A tyrosine flanked by acidic and polar residues, on a loop of the MKRN2 opposite strand protein from Coccinellidae, marks the site addressed here by a 116-residue nanobody. All structures and binding outcomes that follow are computed predictions, not laboratory measurements.

The target sequence is: MNTPIICFEHCGSKIFCSDIPEHCPACREALLVSGSQILPFRLPYPFVKADQHPCSIVMKPTVGTFLDDYKNDDDLHIGVTDSKGSICEYDSNGLQMGRTEEWEQAVLIYKMSEPWMDHWDVVLQEIQEDPLYTSERYDEYTFNCYTFVLEFLKRLKCEELNDYLGNKEKFCEKFVLGKSKMSGFYINVYRKVRNYEYFFERS

The starting nanobody is: EVQLVESGGGLVQAGGSLGLSCSASGLTISSYTMGWYRQAPGKQREFVARIDVHGTTKYADTVKGRFTISRDNAKNTVYLQMNSLKPEDTAVYYCSSAKFLILLYWGQGTLVTVSS

Numbering runs sequentially along each chain, without an antibody scheme. The tyrosine is target Y141, and the binder surrounds it with T33 of CDR1, R50 of CDR2, and A98, L101 and L103 of CDR3. Nearby, binder F100 and I102 cover a largely nonpolar target surface that includes L76, Y146, C172, V176 and L177. The target's acidic D73, D74, E140 and E169 offer partners for salt bridges and hydrogen bonds. Each variant is made from, and compared with, the best design so far, called the template.

With R50N and F100L in place, the binder is predicted to fall far short of the template. Binder R50 forms a salt bridge with target E140 and leans on Y141, while the F100 ring lies against target L76, C172, V176 and L177. Asparagine lacks the charge and reach of arginine, and leucine covers less surface than phenylalanine. Either loss could matter, but the variant cannot be placed reliably on the target, so its contacts are unknown.

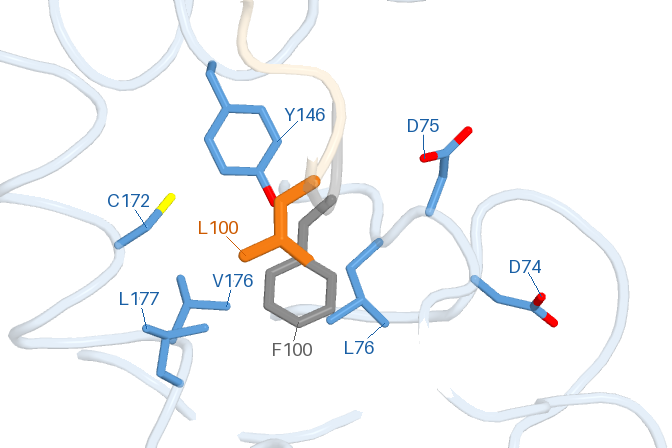
Binder substitution F100L near target L76, Y146, C172, V176 and L177, with the old side chain gray, the new one orange and target residues blue. The close-ups each come from a single predicted structure, whose polar contacts are dashed; the text follows the consensus of the predictions, so the two can differ.

After A98M, K99G and L101W, the binder is expected to hold the target far more loosely than the template does. Glycine removes the side chain that pairs with target D73, and tryptophan may be too large for the space binder L101 occupies among target D75, Y141 and Y146. Methionine adds bulk beside Y141. With no dependable bound structure, these effects cannot be separated.

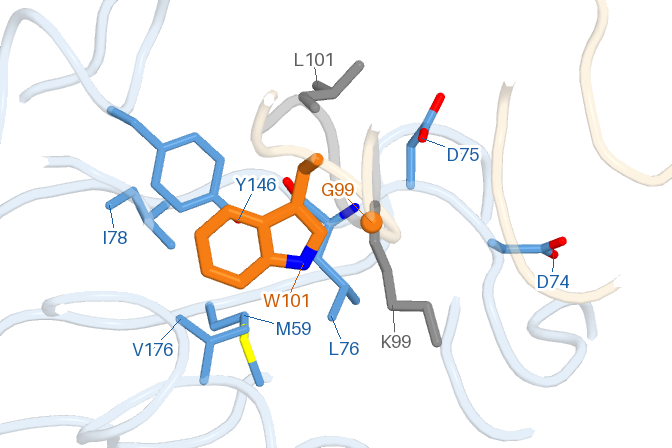
Binder L101W and K99G, laid onto the template's pose, near target D74, D75, L76 and Y146.

In the R50G and I102T variant, the predicted association is much weaker than in the template. The arginine that pairs with target E140 is again removed, and threonine brings a hydroxyl to where binder I102 meets target Y146, K168 and C172. Burying a polar group without a partner is generally costly, although the modelled complex is too uncertain to show whether that happens here.

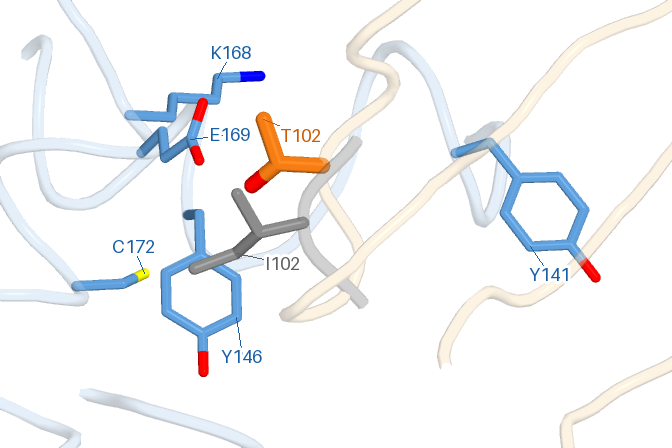
Binder I102T with target Y141, Y146, K168, E169 and C172.

Combining I102V with Y105F weakens predicted binding. Both CDR3 substitutions are conservative, yet no well-defined complex emerges. Valine offers one carbon fewer to the surface around target Y146 and C172, and phenylalanine lacks the hydroxyl of binder Y105, which hydrogen-bonds to target E169. Small deletions can apparently matter here, though this pair does not reveal which one does.

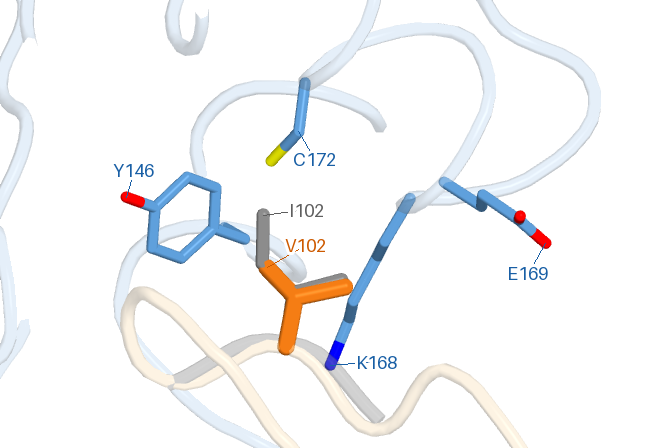
Binder I102V with target Y146, K168, E169 and C172.

With S31H, K58S and L103Y, the modelled binder underperforms the template by a wide margin. Binder S31 and K58 only graze target D73 and E140, respectively, whereas L103 rests against target Y141. A tyrosine there might crowd the target's ring, and losing the lysine removes positive charge near an acidic loop. Neither explanation can be checked, since the variant's position is unresolved.

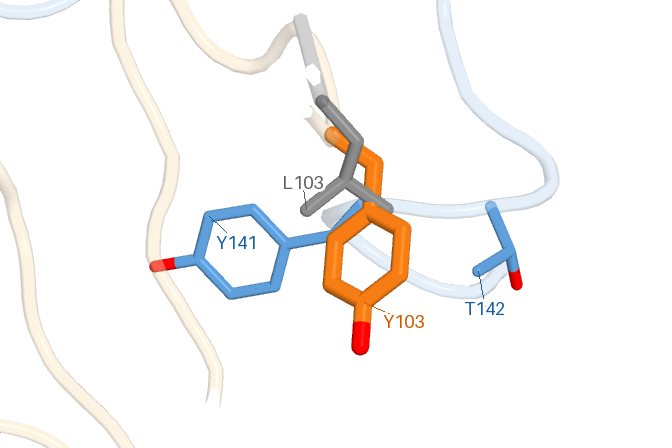
Binder L103Y beside target Y141 and T142.

After S31Q, I102G and Y105H, the computed grip on the target is far looser than the template's. Glycine strips away the side chain that covers target Y146, K168 and C172, and it makes CDR3 more flexible. This seems a likelier cause than the peripheral change at binder position 31, although histidine may also fail to reach target E169. No trustworthy new contacts are available.

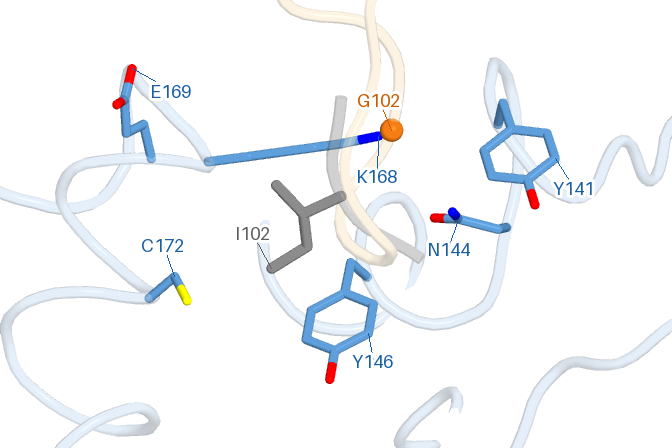
Binder I102G near target Y146, K168, E169 and C172.

In the T33V, V53K and L101N variant, the bond with the target is predicted to be weaker than in the template. Valine keeps the branched shape of binder T33 beside target Y141, and lysine could in principle suit target D73 and D74, which V53 only brushes. Asparagine, however, puts an amide where leucine lies against target Y141 and Y146. Lost nonpolar contact is a plausible cause, but the bound arrangement remains uncertain.

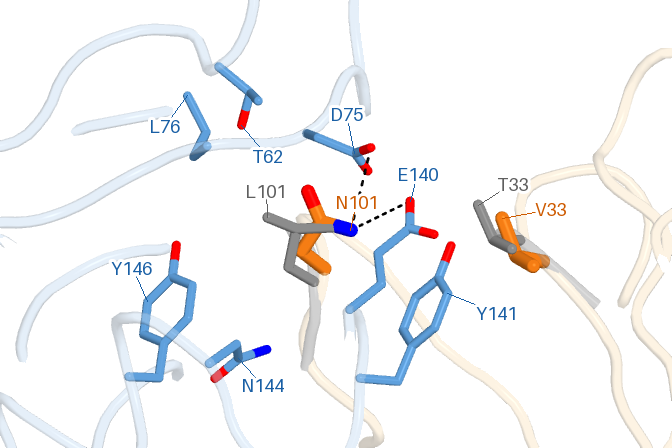
Binder L101N and T33V near target D75, E140, Y141, N144 and Y146.

Together, T33G and I102L greatly improve predicted binding. Binder L102 meets the same target residues as isoleucine does, Y146, K168 and C172, with the same volume but a branch farther from the backbone. Glycine gives up most of the contact that T33 makes with target Y141. Meanwhile, binder framework residue Y37 gains a hydrogen bond to target D139 and settles against Y141 and T142, while binder L101 loses touch with target E140. Removing the threonine may let the target loop approach the framework, or leucine may simply fit better. Both substitutions are carried forward in the new template.

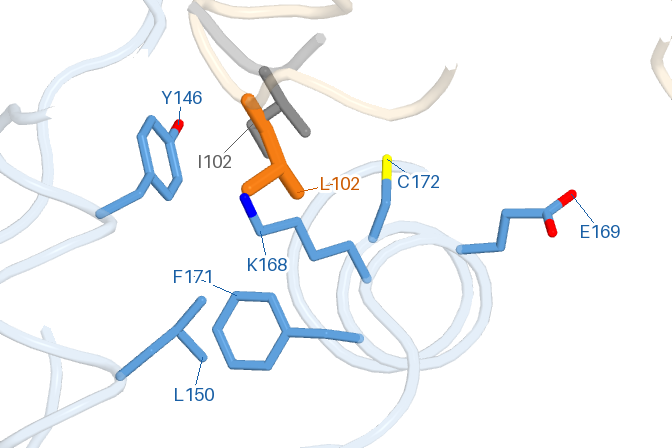
Binder I102L among target Y146, L150, K168, F171 and C172.

With G33T, V53T and L102N in place, the binder is predicted to perform far below the new template. Threonine returns beside target Y141, a hydroxyl appears where binder V53 now rests on target D73, and an amide replaces the leucine against Y146 and C172. The variant has no settled placement. Because asparagine resembles leucine in outline, the result hints that position 102 needs nonpolar character as well as shape.

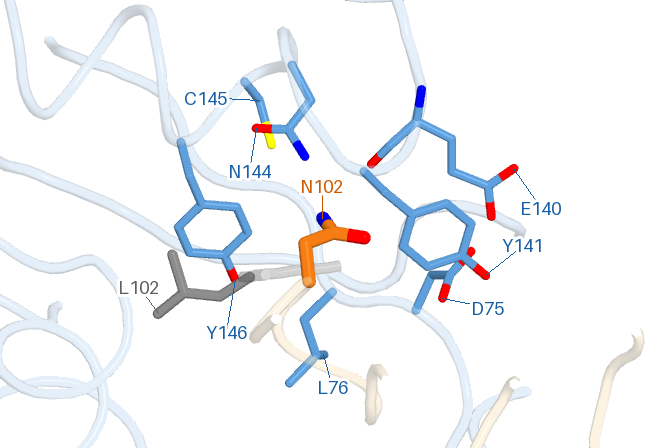
Binder L102N with target L76, Y141, N144, C145 and Y146.

After V53S and L101G, the binder is expected to hold on much more loosely than the template does. Binder L101 nestles against target D75, Y141 and Y146, and its backbone hydrogen-bonds to N144. Glycine could keep that bond, but would probably leave a cavity and loosen the loop. Serine also offers less surface to target D73. These remain inferences, as no clear complex is obtained.

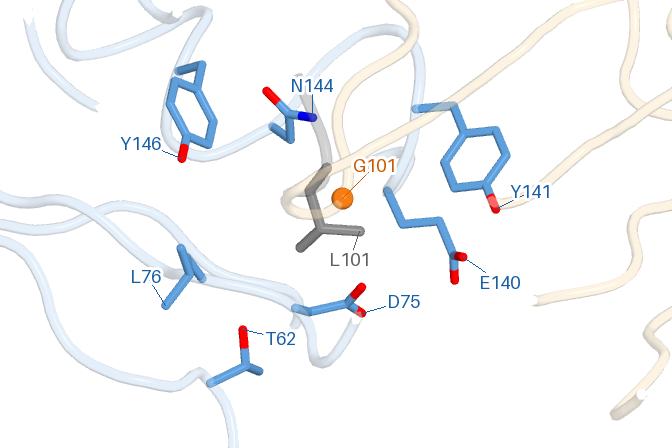
Binder L101G near target D75, Y141, N144 and Y146.

In the S31P and A98P variant, computed binding is far weaker than in the template. Binder S31 lies at the fringe near target D73, and A98 sits against target Y141. Proline restricts the backbone and removes its amide hydrogen, so either substitution could distort a binding loop. The contacts alone do not explain the loss, and the variant's geometry is unreliable.

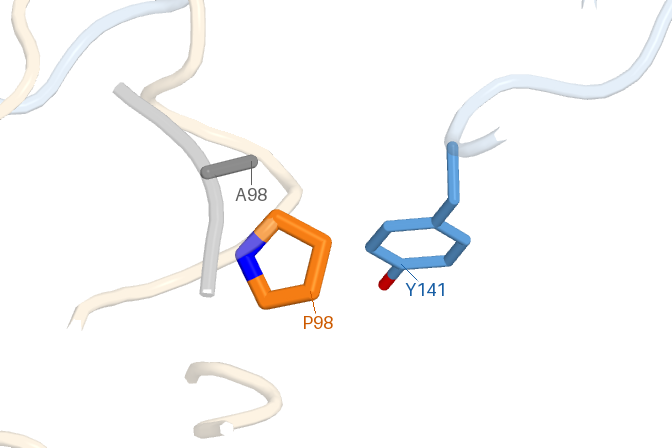
Binder A98P beside target Y141.

The combination of S96H, L104K and Y105F sharply weakens predicted binding. In the template, binder L104 lies along target K168, so a lysine there could bring like charges together. Histidine adds a ring where binder S96 just reaches target Y141, and phenylalanine again removes the hydroxyl near target E169. Repulsion and crowding are both reasonable suspects, with no credible structure to decide between them.

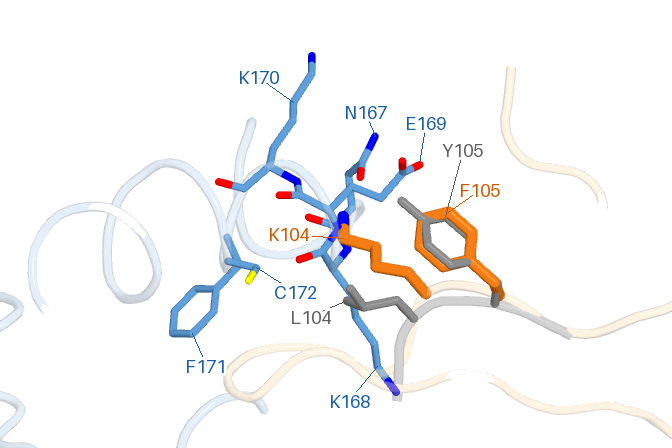
Binder L104K and Y105F, laid onto the template's pose, near target N167, K168, E169 and K170.

With K58R, A98V and Y105F in place, the binder appears to match the template in predicted binding. Arginine preserves the salt bridge that K58 makes to target E140 in this template, and valine keeps contact with target Y141. Binder F105 still lies against target E169 but loses the hydrogen bond, and neighbouring CDR3 leucines trade some contacts. That bond therefore seems dispensable, at least in this setting, which shifts suspicion toward the substitutions that accompany Y105F in earlier variants. The template is kept unchanged.

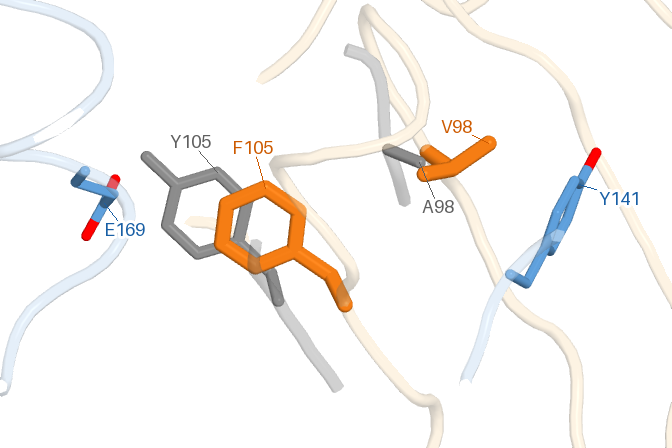
Binder Y105F and A98V with target E169 and Y141.

After R50I and L102V, the modelled hold on the target is far looser than the template's. Isoleucine can reproduce neither the salt bridge from binder R50 to target E140 nor its hydrogen bond to Y141. Valine shortens the side chain facing target Y146 and C172. The new contacts cannot be established, but both changes echo earlier losses at these positions.

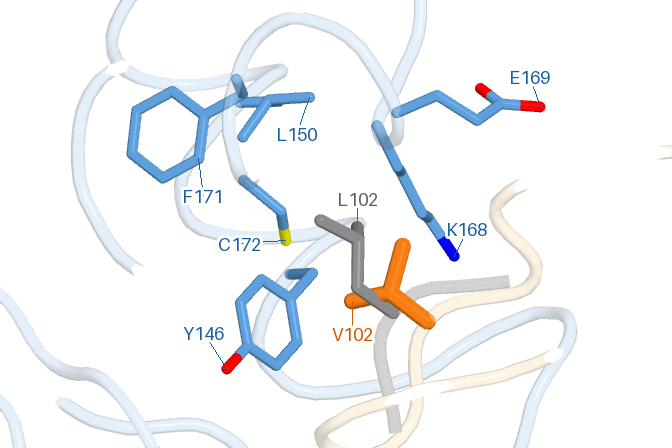
Binder L102V among target Y146, L150, K168, F171 and C172.

In the V53Y and Y105D variant, the association is predicted to be much weaker than in the template. Aspartate removes the ring that lies against target E169 and sets a negative charge near it, a harsher change than phenylalanine. Tyrosine may also be too bulky where binder V53 meets target D73. The variant finds no convincing orientation, and either substitution could be responsible.

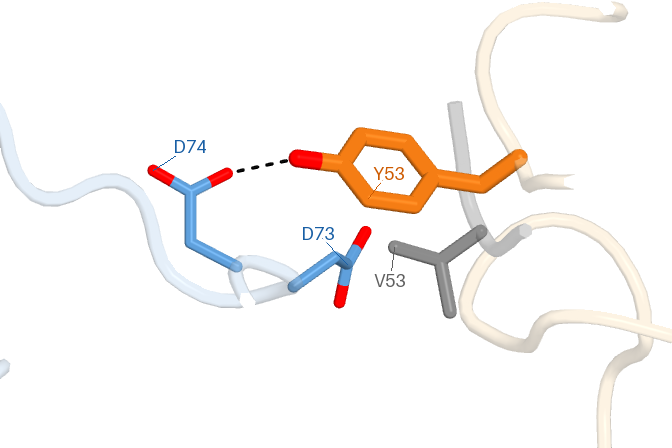
Binder V53Y beside target D73 and D74.

Introducing G33N, S96G and A98M improves predicted binding. Where binder G33 hardly reaches target Y141, asparagine hydrogen-bonds to both Y141 and D75. Methionine maintains contact with Y141 through a longer, flexible side chain, and G96 makes no lasting contact. Elsewhere, binder Y37 loses its contact with Y141, R50 its hydrogen bond to that residue, and K58 its salt bridge to target E140. The new interactions may outweigh these losses, though no substitution is tested alone. A98M is evidently acceptable in this setting, which points toward K99G or L101W in its earlier failure. All three substitutions are carried forward.

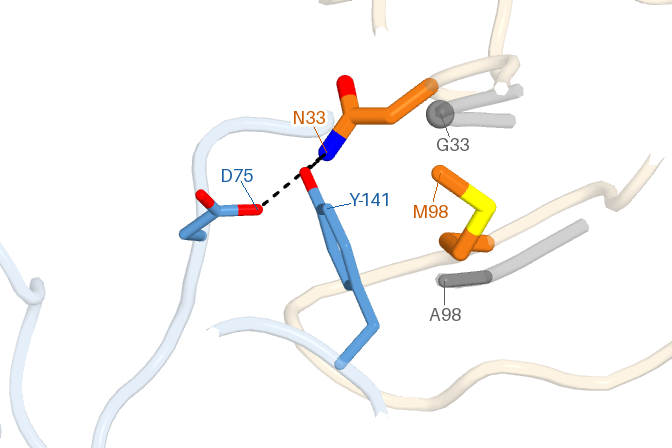
Binder G33N and A98M with target D75 and Y141.

This variant is the best design overall. It differs from the start by T33N, S96G, A98M and I102L, is predicted to bind far better, and has a confidently modelled interface.

Its sequence is: EVQLVESGGGLVQAGGSLGLSCSASGLTISSYNMGWYRQAPGKQREFVARIDVHGTTKYADTVKGRFTISRDNAKNTVYLQMNSLKPEDTAVYYCGSMKFLLLLYWGQGTLVTVSS

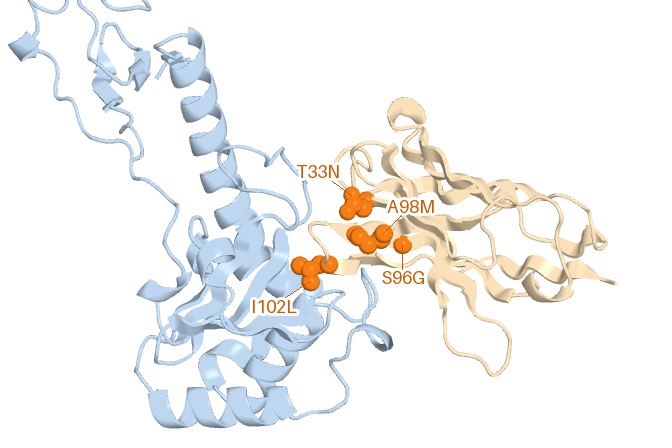
The whole final complex, with the target pale blue, the binder pale orange and the side chains that differ from the start as orange spheres.

The predictions favor a binder with a hydrophobic CDR3 core: an aromatic F100 against target L76, C172, V176 and L177, L101 against target D75 and Y146, and L102 against target Y146, K168 and C172. Around target Y141, they favor nonpolar side chains at binder positions 98 and 103, with glycine or a hydrogen-bonding asparagine at 33. The acidic rim is best met by complementary binder residues: R50 for target E140, K99 for D73, H54 for D74, Y37 for D139, and tyrosine or phenylalanine at 105 for E169.

The predictions disfavor variants that shrink position 102 or make it polar, replace L101 with something tiny, polar or much larger, or remove the charge of R50 or K99. Prolines in the binding loops, added bulk at 53, 96 or 103, and like charges facing target K168 or E169 also accompany predicted losses. Because every variant combines substitutions, these preferences are inferences, best supported where the pattern recurs, as at binder positions 50, 101 and 102.